Q: The target is a DUF982 domain-containing protein from Cereibacter.

Target sequence: MRPKLFEYPYRVIRWSTTGTMIEEVAGAAHFSVALAAFEAALNAWRDEEMTLQQGARIMRKGLRPREAPTADGSARSISEGTD

Starting minibinder: MSERALQRLIQRHAPEADGLPNSELSDAVYEGFDLALRRQHERGRPPSRREQRRILRHVRRAARRVRREHGASEEDVREAVRIVERLFRDIDAA

Co-folded model of the target and the binder:
């Protein structure tokens, strides 16, 4: 199988914690469009590493953590827990 | 080796590529990185030694074009090629 990795110059990619590419979630001809998609992807897929790439060059990388369940009774991101 | 693992090796060398004095030389190095990723994607494995030599030849030609057109030094051309060679050494050691 030979998908076109470079159909768009800018791509937003989801990566698994085990090092596989899960999915190319967006592609765009313009950086600013890809950046908006990258920011949306960070919110849509928490705890997943996202990259915005131009070919092999990573332009942005991010991981927006998900609220951990409060299994031990103290919340890790609970500065928001009063809302 | 997975595509993600190859990308991680590339990222170990990204600061060297980004630190070159001409952005066009950085682009030439990234062409080499792109060719390596494309081979990984197409074959499910990193480039062989023969393919590495072909990629290095492409990078050298691209860097020499930058030297001719944008005034990069011969030292910078050699460094661009060496960055890709270091990636390939990491691939071979992995």

All structures and binding changes here come from a model's predictions for each variant, not from measurements.

What does Ala5Leu + Asp34Met + Leu37Glu do to the binder?

A: Ala5, in helix 1, has no stable target contact. In helix 2, Asp34 lies against target Gly55 and hydrogen-bonds to the backbone of Ala56, a residue Leu37 also touches. The candidate is predicted to impair binding, so the starting design remains the current lead. The model cannot place it reliably. Losing the hydrogen bond or putting a charge beside a nonpolar alanine could be responsible.

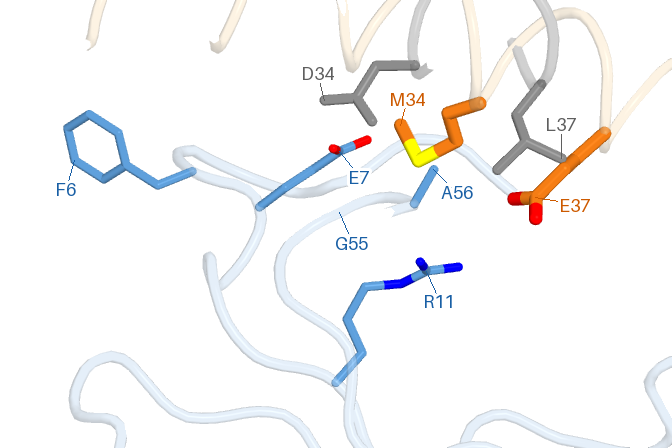
Asp34Met and Leu37Glu near target Phe6, Gly55 and Ala56, with old side chains gray, new ones orange and target residues blue. Here and below, any dashes link polar atoms that lie close in one sampled model; some don't hold up in repeat predictions, and the text doesn't count them.

Q: What about Asp18Trp + Asp27Ser + Tyr30Gln?

A: All three original residues meet target Arg57: Asp18 grazes it, Asp27 forms a salt bridge, and Tyr30 rests against it and Ala56. Predicted affinity is lower, and the candidate is dropped. No dependable bound structure emerges, but removing two acids and the tyrosine ring plausibly leaves the positive arginine without good partners.

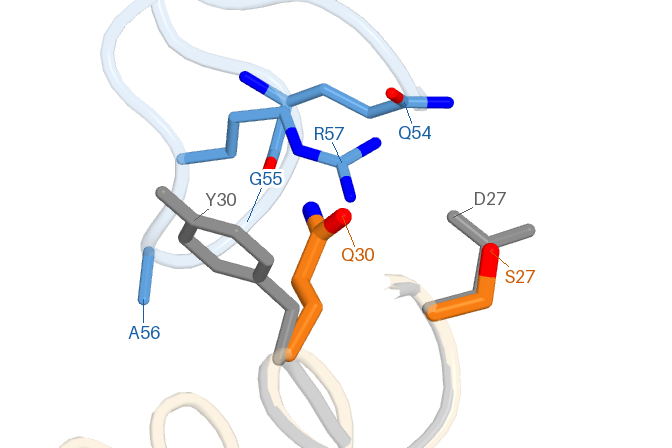
Tyr30Gln and Asp27Ser overlaid on the earlier pose, beside target Ala56 and Arg57.

Q: How does Arg4His + Tyr30Gln + Glu42Leu fare?

A: Binder Arg4 touches target Trp15, shares a backbone hydrogen bond with Gly19 and forms a salt bridge with Glu49. Tyr30 meets target Ala56 and Arg57, while Glu42 has no lasting contact. This is expected to be a weaker binder and is set aside. Its placement is uncertain. Histidine, shorter and mostly neutral, would probably lose the salt bridge, though Tyr30Gln may also contribute.

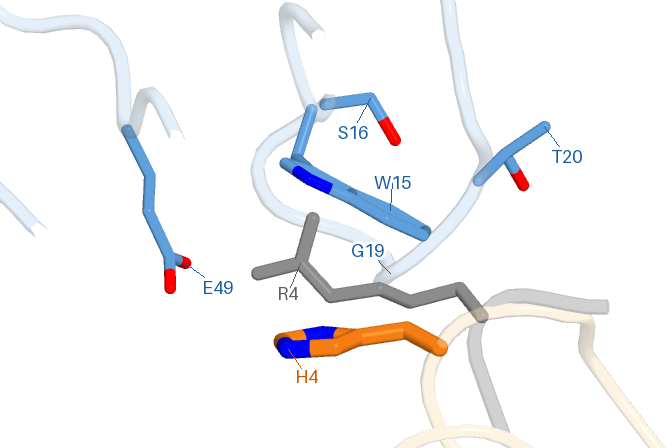
Arg4His beside target Trp15, Gly19 and Glu49.

Q: And Arg8Tyr + Gln11Glu + Arg38His?

A: In helix 1, Arg8 brushes target Gly19 and Gln11 lies against Ile58. In helix 2, Arg38 rests on target Phe6. The candidate is predicted to improve binding and becomes the current lead.

Tyr8 hydrogen-bonds to target Glu49, and Glu11 keeps the Ile58 contact while forming a salt bridge with Lys61. His38 sits against target Leu5 and Phe6 and hydrogen-bonds to the Leu5 backbone. Binder Leu35 also reaches Leu5. These gains probably outweigh binder Arg4 coming near the similarly charged Lys61, but no single substitution can be credited.

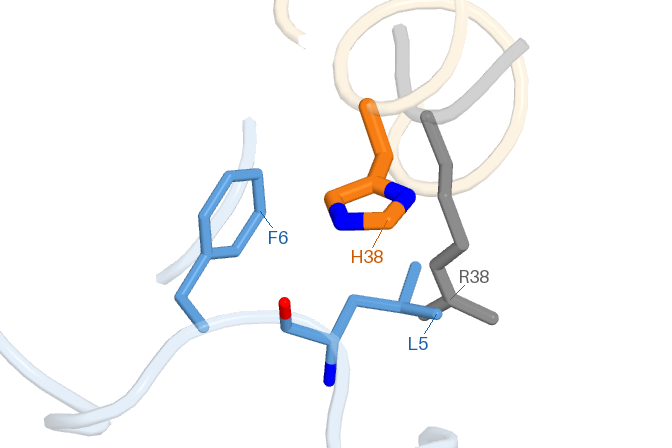
Arg38His beside target Leu5 and Phe6.

Q: What happens with His38Glu?

A: His38 holds the target's Leu5 and Phe6 through packing and that backbone bond. Predicted affinity is far lower, so histidine stays. Glu38 only skims Phe6, and binder Glu31 and Asp34 both lose target Arg2, although Glu3 gains Met21. A carboxylate likely suits this nonpolar patch poorly, loosening the hold on the target's N-terminal loop.

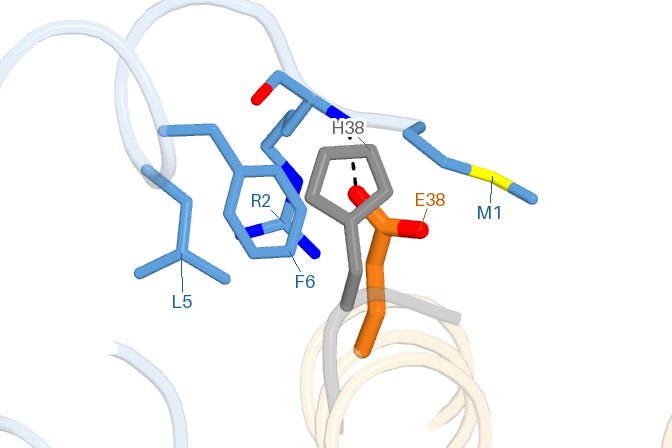
His38Glu with target Met1, Arg2, Leu5 and Phe6.

Q: And His38Val, at the same patch?

A: It is predicted to diminish binding and is not kept. Val38 still touches target Leu5 and Phe6, but its side chain cannot hydrogen-bond. Binder Tyr8 loses its bond to Glu49, and Glu31 and Asp34 lose Arg2, though Asp34 gains Phe6. Nonpolar contact alone seems not to replace a ring that both packs and bonds.

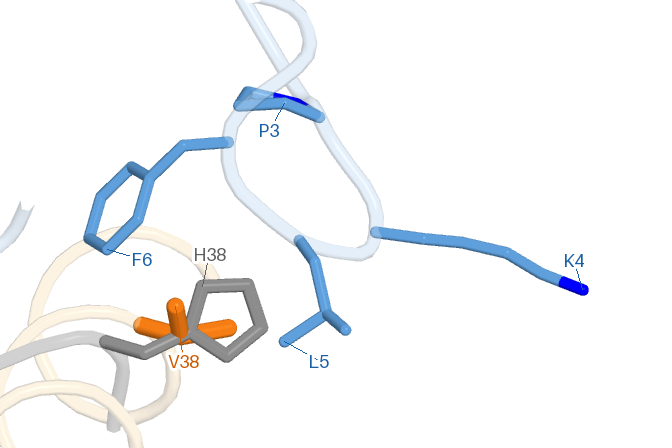
His38Val with target Pro3, Lys4, Leu5 and Phe6.

Q: What does Glu3Asn + Glu31Asp + His38Glu do?

A: Binder Glu3 touches target Trp15, Glu31 lies along Met1, Arg2 and Pro3, and His38 covers Leu5 and Phe6. The candidate is much less likely to bind, by the model, and the current lead stands. There is no trustworthy pose to inspect. His38Glu alone carries a large penalty, so the effect of the other two is unclear.

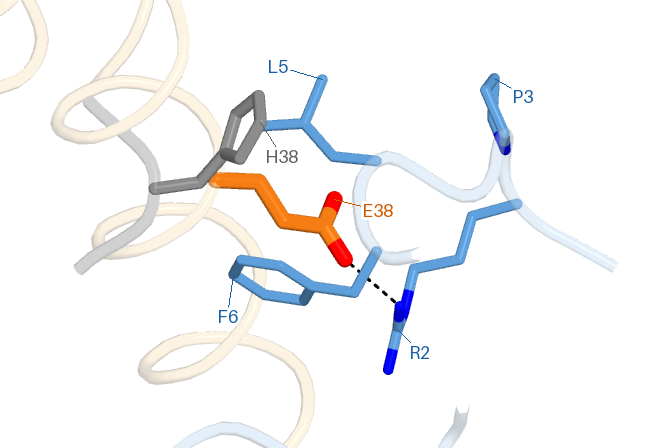
His38Glu with target Arg2, Pro3, Leu5 and Phe6.

Q: What about Asp18Gln alone?

A: Asp18, in helix 1, makes only glancing contact with target Arg57. The substitution is predicted to impair binding, so aspartate stays. Gln18 has no consistent target partner. The contacts explain little here, though a longer-range attraction between acid and arginine may be lost.

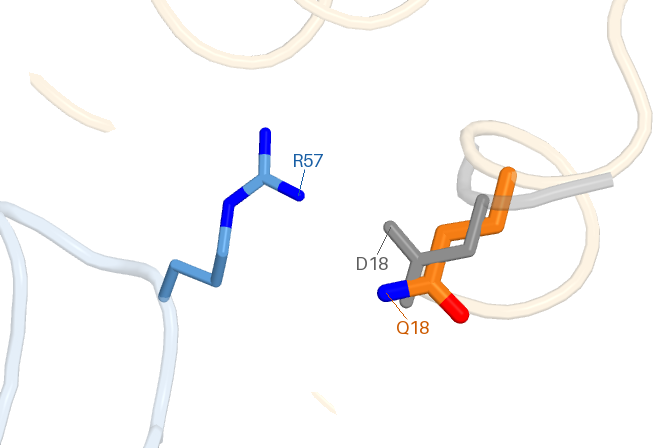
Asp18Gln near target Arg57.

Q: How does Ser2Asn + Asp34Glu + His38Glu compare?

A: Ser2, in the binder's opening loop, hydrogen-bonds to the backbone of target Gly19. Asp34 pairs with target Arg2 and bonds to the Ala56 backbone, and His38 engages Leu5 and Phe6. Predicted affinity is lower, and none of these is carried forward.

Asn2 bonds to the target's Thr18 backbone instead. Glu34 touches target Leu5 and Gly55 without either of aspartate's polar links, and Glu38 keeps only packing against Leu5. The drop is milder than with His38Glu alone, so the other substitutions may partly compensate.

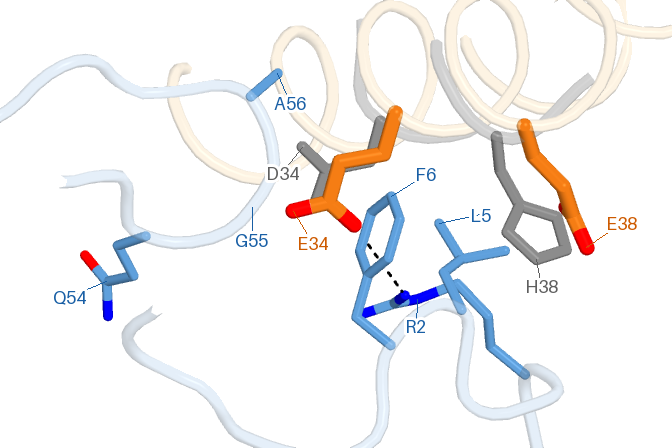
Asp34Glu and His38Glu with target Arg2, Leu5, Phe6, Gly55 and Ala56.

Q: And Glu3Asn + Tyr30Trp + His38Glu?

A: Glu3 currently meets target Trp15, Tyr30 meets Arg57, and His38 meets Leu5 and Phe6. The candidate is expected to be a weaker binder, leaving the current lead unchanged. Asn3 retains Trp15 and the larger Trp30 spans Ala56 and Arg57, but Glu38 touches only Leu5. Binder Asp27 also loses its salt bridge to Arg57, and Tyr8 its bond to Glu49. His38Glu is the likeliest cause, so tryptophan cannot be judged separately.

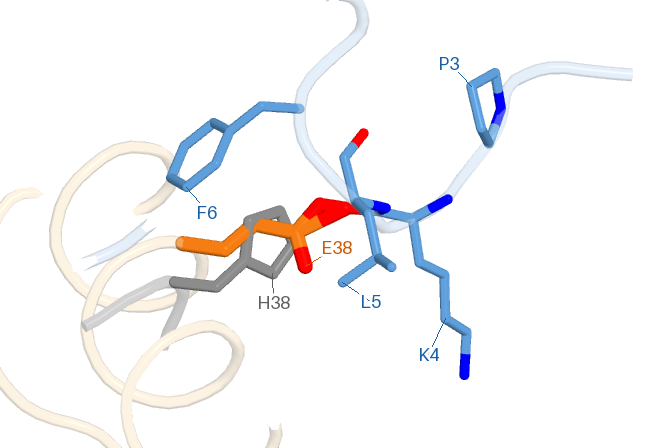
His38Glu beside target Pro3, Lys4, Leu5 and Phe6.

Q: What comes of Gln7Leu + Asp34Gln?

A: Gln7, in helix 1, touches target Ile58 and hydrogen-bonds to Gln53 and the Ala56 backbone. Asp34 bonds to that backbone too and pairs with target Arg2. Together the substitutions are predicted to boost binding, making this the current lead.

Leu7 nestles among Trp15, Gln53 and Ile58 on the target's strands, and Gln34 rests on Gly55. Binder Arg4 gains a bond to the Ser16 backbone and Tyr8 reaches Ile58, while Asp27 loses its salt bridge. Leucine's nonpolar packing may more than repay the lost polar links, though its effect is not isolated.

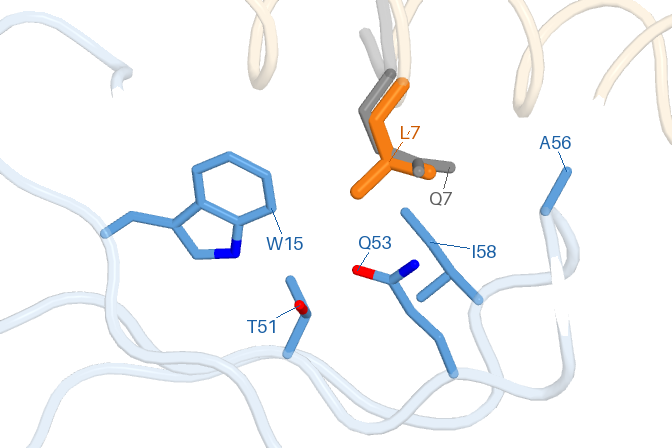
Gln7Leu among target Trp15, Thr51, Gln53, Ala56 and Ile58.

Q: What about Ser2Gln + Leu7Thr?

A: Ser2 lies against target Gly19, and Leu7 against Trp15, Gln53 and Ile58. This is expected to be a much weaker binder and is discarded. The model finds no convincing arrangement. Threonine, smaller and more polar, probably fills leucine's site poorly, although Ser2Gln may share the blame.

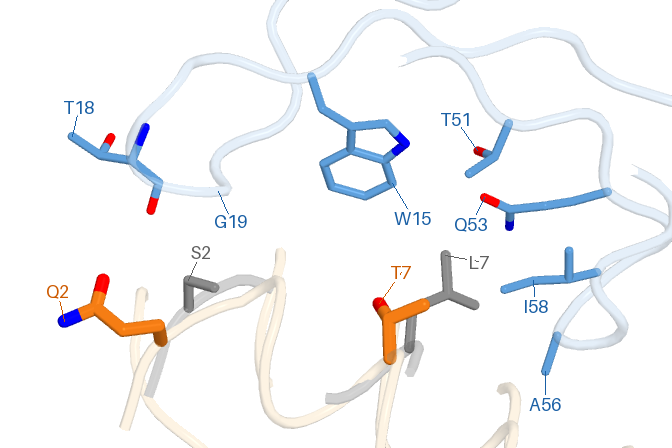
Leu7Thr and Ser2Gln overlaid on the earlier pose, with target Trp15, Gly19, Gln53 and Ile58.

Q: And Gln34Glu?

A: Gln34 touches only target Gly55. Predicted affinity is higher with glutamate, and this becomes the current lead. Glu34 contacts target Leu5 and Phe6 as well as Gly55. Binder Leu7 adds Thr51 and Glu31 regains Arg2, while Tyr30 loses Ala56. Since the two side chains are similar in size, the charge may help settle the target's basic N-terminal loop, though Glu34 shows no salt bridge.

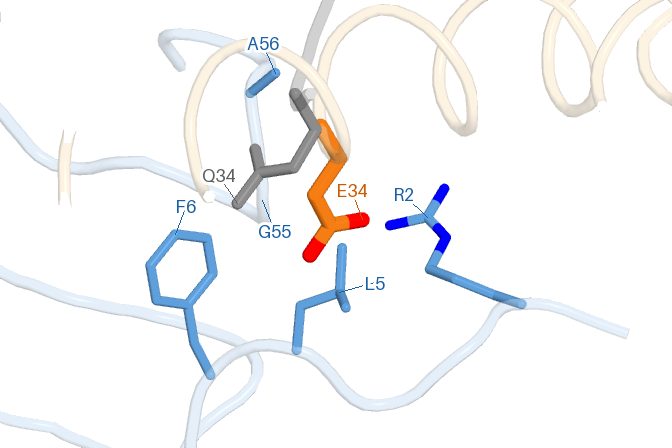
Gln34Glu with target Arg2, Leu5, Phe6 and Gly55.

Q: How does Asp18Gln + Glu34Trp + Leu37Glu fare?

A: Asp18 now forms a salt bridge with target Arg57, Glu34 meets Leu5, Phe6 and Gly55, and Leu37 covers Ala56. The candidate is predicted to impair binding severely and is not adopted. With no reliable pose, the reasons are tentative: the salt bridge is removed, tryptophan may crowd the loops, and a charge replaces a nonpolar contact.

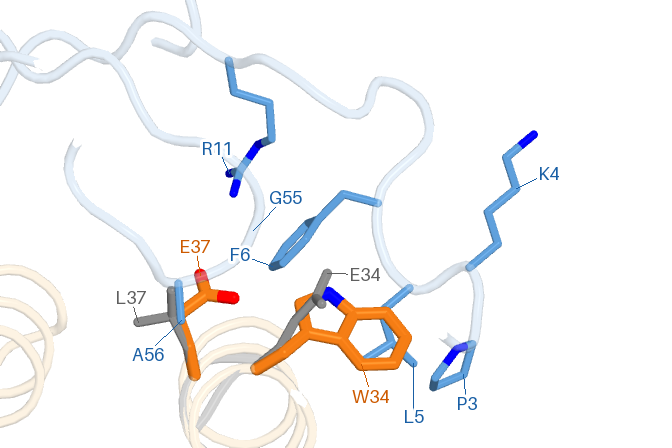
Glu34Trp and Leu37Glu overlaid on the earlier pose, near target Leu5, Phe6, Gly55 and Ala56.

Q: What does Glu3Gln + Glu34Leu + Leu37Ile do?

A: Glu3 rests on target Trp15, Glu34 on Leu5, Phe6 and Gly55, and Leu37 on Ala56. By the model, this candidate is far less likely to bind, so the current lead holds. Its bound position is unresolved. Losing two acids may matter, as may isoleucine's branching close to the helix backbone.

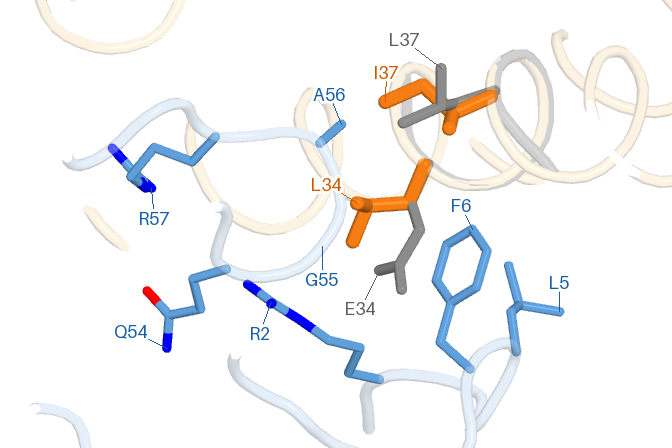
Glu34Leu and Leu37Ile overlaid on the earlier pose, near target Leu5, Phe6, Gly55 and Ala56.

Q: And Tyr8Arg?

A: Tyr8 hydrogen-bonds to target Glu49 and lies against it, Ile58 and Lys61. Predicted affinity is about the same, and tyrosine stays. Arg8 forms a salt bridge with Glu49, which may offset the lost ring packing. As this restores the starting residue, it hints that the earlier three-substitution gain owes more to positions 11 and 38.

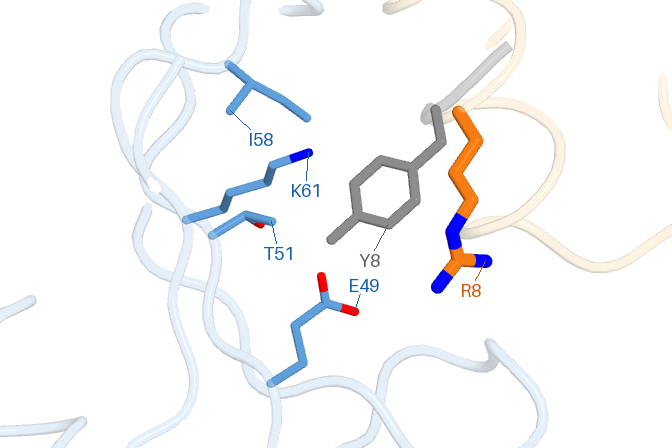
Tyr8Arg with target Glu49, Thr51, Ile58 and Lys61.

Q: Which design is best overall?

A: The one carrying Gln7Leu + Arg8Tyr + Gln11Glu + Asp34Glu + Arg38His. It is expected to be a much stronger binder than the starting design, and its interface is modelled with confidence.

Final sequence: MSERALLYLIERHAPEADGLPNSELSDAVYEGFELALHRQHERGRPPSRREQRRILRHVRRAARRVRREHGASEEDVREAVRIVERLFRDIDAA

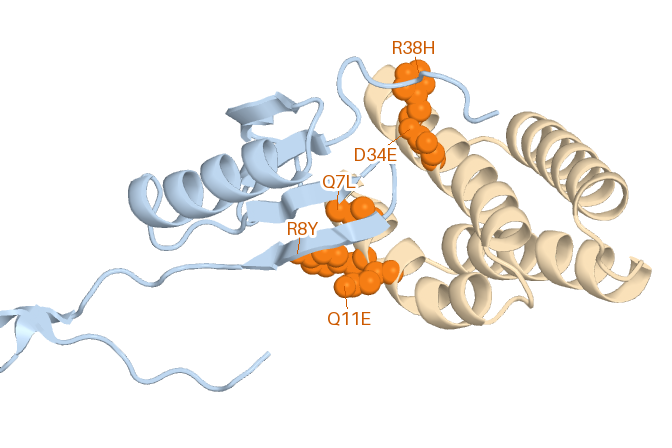
The final complex, with the target pale blue, the binder pale orange and side chains that differ from the start as orange spheres.

Q: What does this target want from a binder?

A: On binder helix 1, the predictions favor a nonpolar leucine at position 7, against target Trp15 and Ile58. Complementary charges lie along the same helix: Arg4 for target Glu49, Glu11 for Lys61 and Asp18 for Arg57. Position 8 accepts tyrosine or arginine, both of which reach Glu49.

On helix 2, they favor histidine at 38, which packs against target Leu5 and Phe6 while bonding to the backbone, and glutamate over glutamine at 34. These two preferences and Asp18 have the clearest support, coming from single substitutions. An aromatic residue at 30 beside target Arg57 and leucine at 37 against Ala56 also appear worth keeping.

The predictions disfavor glutamate or valine at 38 and glutamine at 18. Less certainly, because they appear only in combinations, they also argue against histidine at 4, threonine at 7, glutamine at 30, hydrophobic residues at 34 and an acid at 37.